A glutamate projects from a helix of the target, a putative pre-16S rRNA nuclease from a Clostridiales bacterium, setting a negative charge right beside a patch of aliphatic side chains. The binder facing it is a nanobody. All structures and outcomes here are computational predictions, with no experiment to confirm them.

Target: MGEQNGRIIALDVGDVRVGVAVSDPTATIAQPLEVYKRVGYTPDCKYVLELSKRFSTDRVLLGLPLNMDGTRGMQAEKAMAFGKVLENAGLRVYYQDERMTTITAESILISGSVRREDRKLHVDKLAATVILEQWLASGQR

Starting nanobody: QVQLQESGGGLVQPGGSLRLSCAASGTSSSVLLMGWYRQAPGKERELVASISILGRITYAESVEGRFTISRDNVKNTLYLQMNSLKPEDTAMYYCRDFLFDSWGQGTQVTVSS

This is the structural model for those sequences.
Amino acid sequence: MGEQNGRIIALDVGDVRVGVAVSDPTATIAQPLEVYKRVGYTPDCKYVLELSKRFSTDRVLLGLPLNMDGTRGMQAEKAMAFGKVLENAGLRVYYQDERMTTITAESILISGSVRREDRKLHVDKLAATVILEQWLASGQR
Amino acid sequence: QVQLQESGGGLVQPGGSLRLSCAASGTSSSVLLMGWYRQAPGKERELVASISILGRITYAESVEGRFTISRDNVKNTLYLQMNSLKPEDTAMYYCRDFLFDSWGQGTQVTVSS
Repeated sequence: MGEQNGRIIALDVGDVRVGVAVSDPTATIAQPLEVYKRVGYTPDCKYVLELSKRFSTDRVLLGLPLNMDGTRGMQAEKAMAFGKVLENAGLRVYYQDERMTTITAESILISGSVRREDRKLHVDKLAATVILEQWLASGQR
Repeated sequence: QVQLQESGGGLVQPGGSLRLSCAASGTSSSVLLMGWYRQAPGKERELVASISILGRITYAESVEGRFTISRDNVKNTLYLQMNSLKPEDTAMYYCRDFLFDSWGQGTQVTVSS
């Protein structure tokens, strides 16, 4: 039984907002949760710690927006910097390489006939959901 | 903004079959990221079957091989075909839209001789 495979919290960390998704307790399906408006590293970290408490998990998955050649651009460096803050706070942080994603959150919403005005409300948390789904589908848990 | 309505429940003998439907309606109705849950008396709701955002279908171990989830994007309807029903399948069945965080009101399935 070692460390259990409880829920995973996935974050799509942008400059202004963080899209949030969470898995079910068996780490089977990725579910969109919410969008958090960033304040600064310390309050943002506290928010993630509150999510950890709410969902009884210390496992946090961050999207890693690498350049196509595998190098880290500005956004990847920012994601890793935030990941380090979370690790220092005691969370277990994992990264999902986003280079292989061919389906965007907006394209999924368009295919589901979601009205244009409603798409903005869901795009950030659906992006986090795609990140988490890719992690789960790859067999990592 | 999305309304979900389940139907197709009822009383059935052990070994029988039922097909549940979940019709999605509203201003942005879709059946893109959906699942079926059930709740027996005194128990928590449990996920029975789901279709992920990328189309991956999963089933609870207790129903695998007996239940089939499917969808009709033209009718915006999600289905659960339930075969070889057992008394332990007795529960209120709910559909859920994960994208819009919506639940139906449920349809009762009772498996009894």

Numbering is sequential along each chain, without an antibody scheme, and mutations are always in the nanobody. At the start, its CDR2 covers the target's glutamate, Glu133, and the neighbouring Ile108, Leu126, Thr129 and Val130. CDR1 lies along target residues Gly112 to Asp118, while CDR3 reaches target Ile29, Gln31, Leu109 and His122.

## Round 1: L54R + L99W + F100M

Leu54 in CDR2 rests on the target's Ile103 and Glu133, while in CDR3 Leu99 meets target Leu109 and Phe100 meets target His122. The triple mutant is a much poorer predicted binder than the starting design. It has no reliable docked position, so we cannot read its contacts. Larger side chains at 54 and 99 may crowd the interface, but any of the three could be responsible.

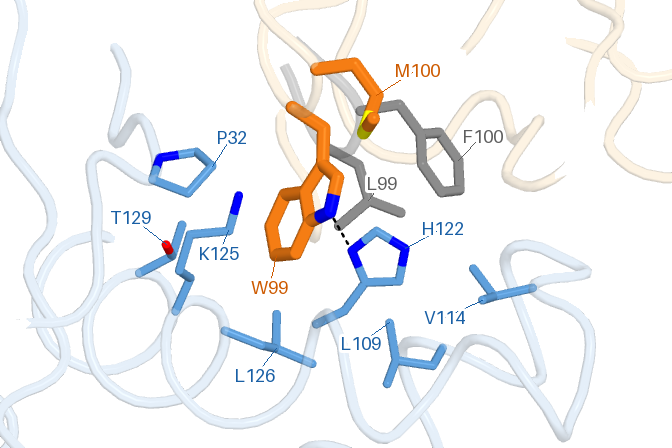
L99W and F100M near target Leu109, His122 and Lys125, with old side chains gray, new ones orange and target residues blue. Dashes in these pictures mark polar contacts in a single prediction; the text follows the consensus of the predictions, so the two can differ.

## Round 2: V31I + I53V

Val31 in CDR1 makes no consistent contact, whereas Ile53 in CDR2 sits among the target's Ile108, Leu126, Thr129, Val130 and Glu133. The result is an equivalent predicted binder, and the starting design stays the running best. Ile31 is also unengaged, and Val53 reaches the same neighbours as isoleucine, suggesting that the patch accepts either branched side chain.

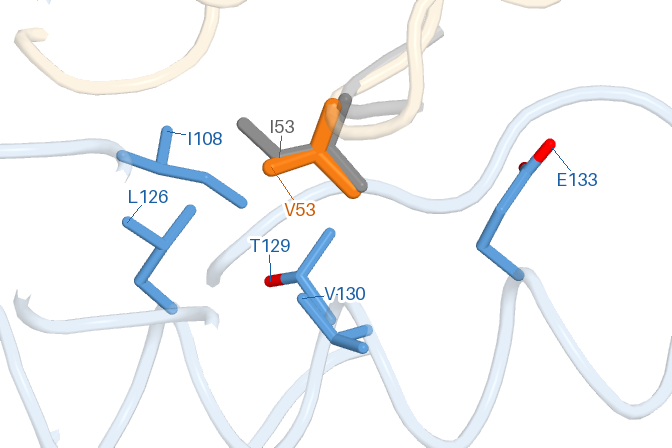
I53V among target Ile108, Leu126, Thr129, Val130 and Glu133.

## Round 3: L33Q + S52A + F100Y

Leu33 in CDR1 leans on the target's Pro32, Ser52 in CDR2 hydrogen-bonds to target Glu133, and Phe100 lies against target His122. Together the mutations give a better predicted binder, which becomes the running best.

Gln33 now hydrogen-bonds to the backbone of target Ala30, Ala52 rests against Glu133, and Tyr100 keeps the His122 contact. The binder's Thr58 loses touch with target Thr28. An amide suits the exposed backbone of a strand, so Gln33 is a plausible contributor, though its effect cannot be separated from the others.

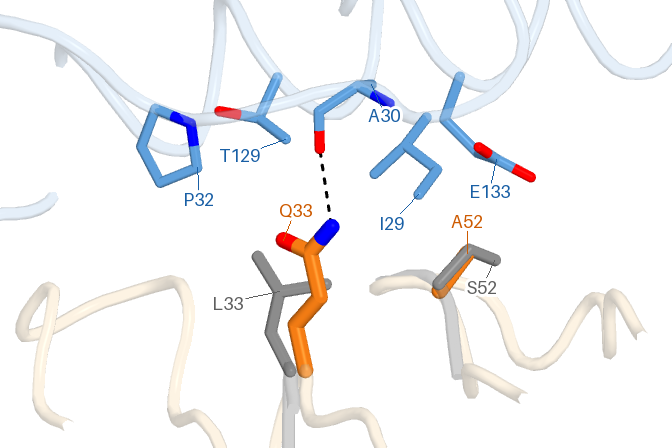
L33Q and S52A with target Ala30, Pro32 and Glu133.

## Round 4: S50L + R56L + Y100R

In CDR2, Ser50 only grazes the target's Ile29. Arg56 forms a salt bridge with target Glu133, hydrogen-bonds to the backbone of target Thr28 and touches target Ala137, although the target's positive Arg141 is close by. Tyr100 sits on target His122.

This combination is a far poorer predicted binder, with no convincing placement on the target. Leucine can supply neither of Arg56's polar interactions, which is one likely cost. Added bulk at 50 and the lost ring at 100 may also matter.

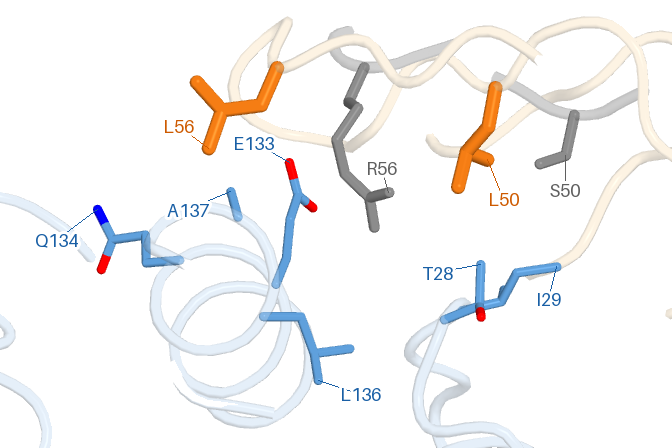
R56L and S50L near target Thr28, Ile29, Glu133 and Ala137.

## Round 5: L32K + L54M + F98L

Leu32 in CDR1 covers the target's Ile108, Leu109 and Gly112. Leu54 contacts target Ile103, Val130 and Glu133, and Phe98 in CDR3 lies on target Ile29 and Gln31. Again we get a much poorer predicted binder, and the complex is too uncertain to interpret. Lysine would bring a charge onto a greasy surface and leucine lacks the flat face of Phe98, but neither explanation is tested separately.

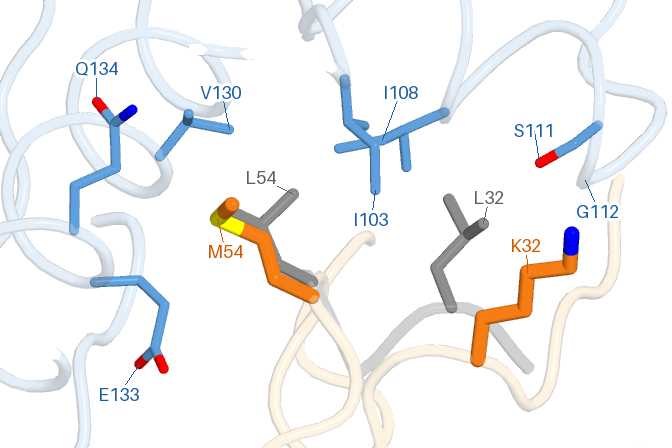
L54M and L32K near target Ile103, Ile108, Gly112 and Val130.

## Round 6: S30G

The binder's Ser30, in CDR1, touches the target's Gly112. With glycine there, the design is a comparable predicted binder, and the mutation is not kept. Gly30 only brushes Gly112, and the binder's Ser28 loses its hydrogen bond to target Asp118. Neither contact seems to contribute much.

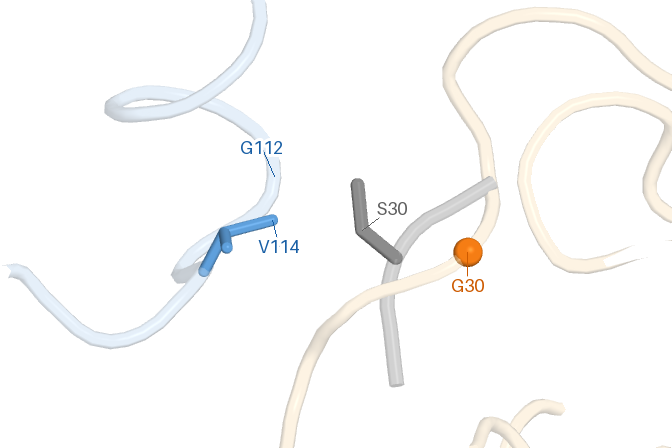
S30G beside target Gly112 and Val114.

## Round 7: S30D + F98R

The binder's Ser30 sits by target Gly112, and its Phe98 lies across target Ile29 and Gln31. Making both charged yields a far poorer predicted binder that finds no dependable binding position. Since the serine side chain appears dispensable, the trouble is more likely the added charges, the missing ring, or both.

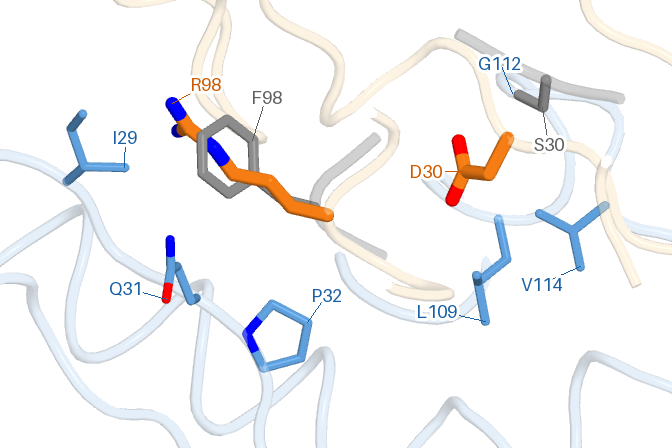
F98R and S30D near target Ile29, Gln31, Pro32 and Gly112.

## Round 8: I53V

In the running best, Ile53 contacts the target's Ile108, Leu126, Val130 and Glu133. Valine makes this a better predicted binder and is carried forward.

Val53 keeps those neighbours, and the binder's Arg96 in CDR3 gains a hydrogen bond to target Gln31. A smaller side chain may let the nanobody settle differently, though the local contacts do not explain the gain. The same mutation brought no change in round 2, so its benefit may depend on the round 3 mutations or have been masked by V31I.

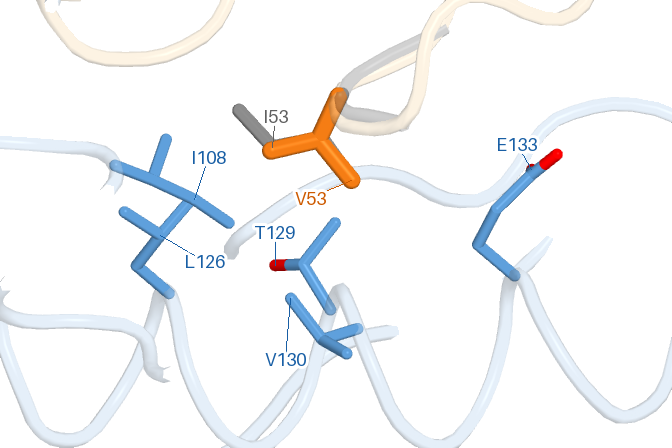
I53V facing target Ile108, Leu126, Val130 and Glu133.

## Round 9: R56N

Arg56 pairs with the target's Glu133, hydrogen-bonds to the backbone of target Thr28 and lies against target Ala137. The asparagine variant is a poorer predicted binder.

Asn56 hardly reaches Glu133 or Ala137, and both polar interactions are gone. The backbones of the binder's Val53 and Leu54 pick up hydrogen bonds to Glu133, but Val53 no longer nestles against it or against target Val130. This single mutation suggests that a short, neutral amide cannot stand in for arginine's reach and charge.

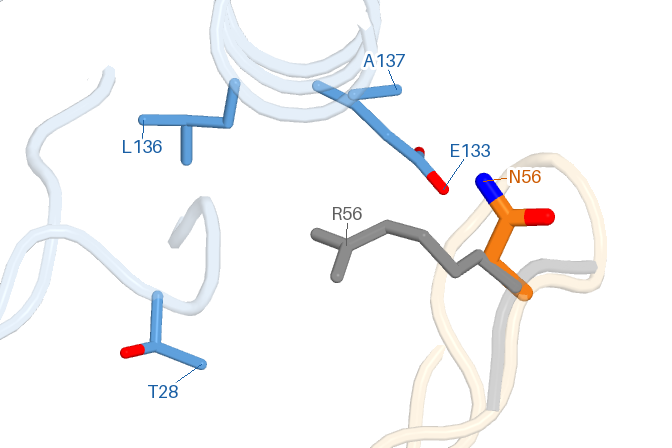
R56N with target Thr28, Glu133 and Ala137.

## Round 10: L54Y + L99H

Leu54 rests on the target's Glu133. Leu99 now lies against target His122, with its backbone hydrogen-bonded to target Lys125. The pair produces a much poorer predicted binder, for which no trustworthy complex emerges. As in round 1, both leucines are replaced at once, so either position could be the one that is sensitive to shape or polarity.

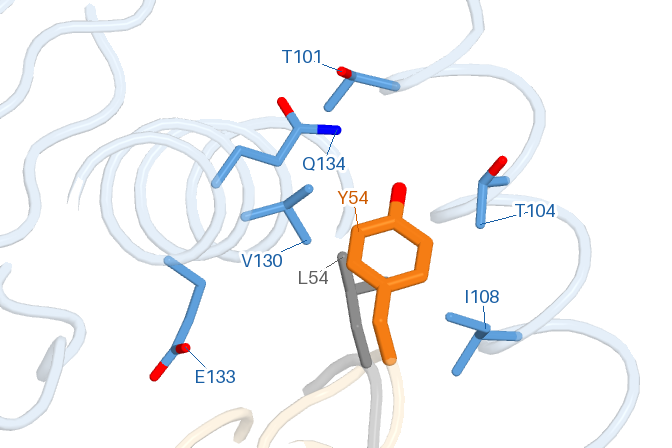
L54Y near target Thr104, Ile108, Val130 and Glu133.

## Round 11: I57L

Ile57 in CDR2 has no lasting contact with the target. The mutant is neither a better nor a poorer predicted binder, and the running best stands. Leu57 also stays clear of the target, which probably explains why the swap matters so little.

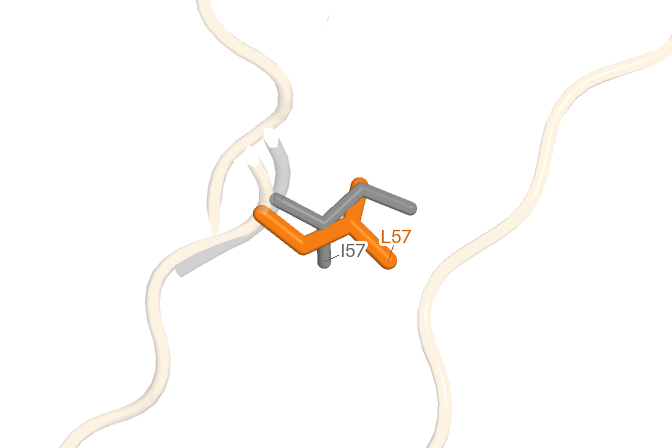
I57L, with no target residue near enough to draw.

## Round 12: R56V + L99T

Arg56 links the target's Thr28, Glu133 and Ala137, while Leu99 engages target His122 and Lys125. What results is a far poorer predicted binder without a well-defined docking position. Valine removes the salt bridge, already implicated by R56N, and the shorter, more polar threonine may give up packing at 99 as well.

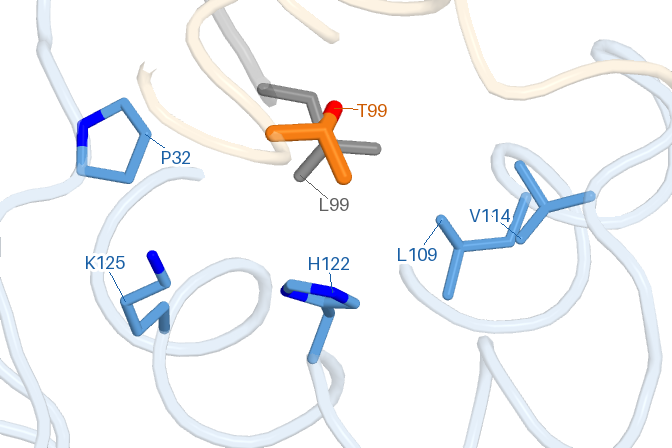
L99T near target Leu109, His122 and Lys125.

## Round 13: S28N + F98I

The binder's Ser28 hydrogen-bonds to target Asp118, and its Phe98 spans target Ile29, Gln31 and Pro32. This design is a much poorer predicted binder.

Asn28 touches target Val114 instead, and Ile98 retains only Gln31. The loosening extends further: Val53 leaves target Leu126 and Val130, and Leu99 leaves target His122. Because the Asp118 bond was lost harmlessly in round 6, the missing ring is the likelier cause, although it is not isolated here.

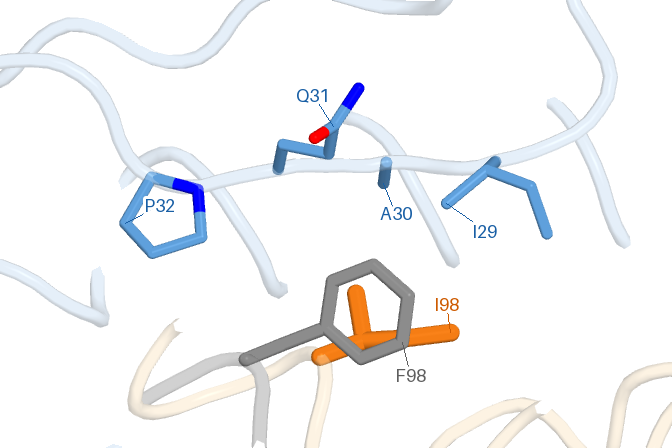
F98I against target Ile29, Ala30, Gln31 and Pro32.

## Round 14: L32I + I57L

The binder's Leu32 currently touches target Ile108 and Gly112, while its Ile57 makes no steady contact. The double mutant is a better predicted binder and takes over as the running best.

Ile32 reaches target Leu109 in addition to Ile108 and Gly112, and Leu57 remains off the interface. As I57L alone changed little, L32I probably supplies the gain. Branching nearer the backbone may fit this helical surface more snugly, though leucine also reached Leu109 in an earlier design.

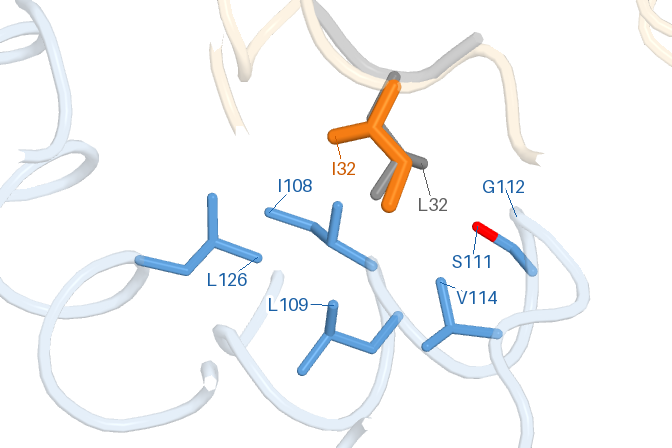
L32I by target Ile108, Leu109 and Gly112.

## Round 15: F98Y

Phe98 lies over the target's Ile29, Gln31 and Pro32. Tyrosine gives an equally good predicted binder, so phenylalanine stays. Tyr98 covers the same residues. Every design with leucine, arginine or isoleucine here fared much worse, which points to a need for an aromatic ring, although each carried other mutations too.

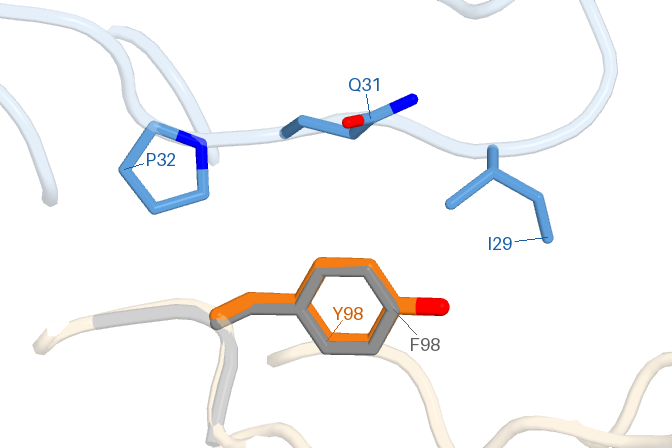
F98Y over target Ile29, Gln31 and Pro32.

## The final design

The best design overall comes from round 14 and carries L32I + L33Q + S52A + I53V + I57L + F100Y. It is a much better predicted binder than the starting nanobody, with moderate confidence in the modelled interface.

Final nanobody: QVQLQESGGGLVQPGGSLRLSCAASGTSSSVIQMGWYRQAPGKERELVASIAVLGRLTYAESVEGRFTISRDNVKNTLYLQMNSLKPEDTAMYYCRDFLYDSWGQGTQVTVSS

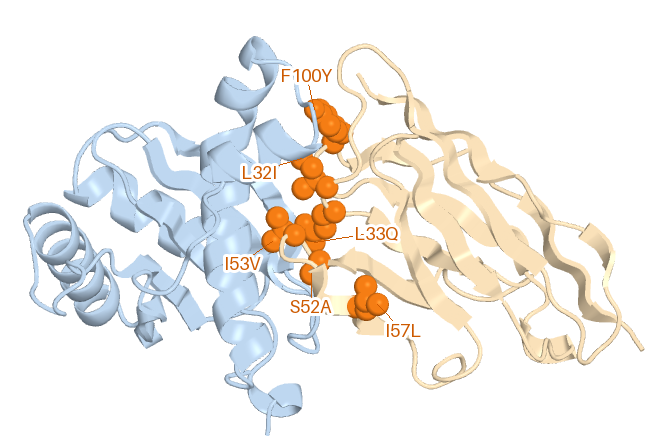
The final complex, with the target pale blue, the nanobody pale orange and side chains that differ from the start as orange spheres.

## What this target wants

The predictions favor arginine at binder position 56, long enough to pair with the target's Glu133 and reach its Thr28 backbone. They also favor compact, branched hydrophobes on the target's helices: valine at 53 in the patch around Ile108, Leu126 and Val130, and probably isoleucine at 32 against Ile108, Leu109 and Gly112. Over the target's Ile29, Gln31 and Pro32, position 98 appears to need an aromatic ring, either phenylalanine or tyrosine.

Glutamine at 33, bonding to the target's Ala30 backbone, is favored as a set with alanine at 52 and tyrosine at 100. The leucines at 54 and 99 are safest left alone, though they were only ever changed alongside other residues. The predictions argue against shortening or neutralizing Arg56 and, less directly, against removing the ring at 98 or putting charges on the nonpolar contacts. Conservative changes at binder positions 30 and 57 appear to matter little.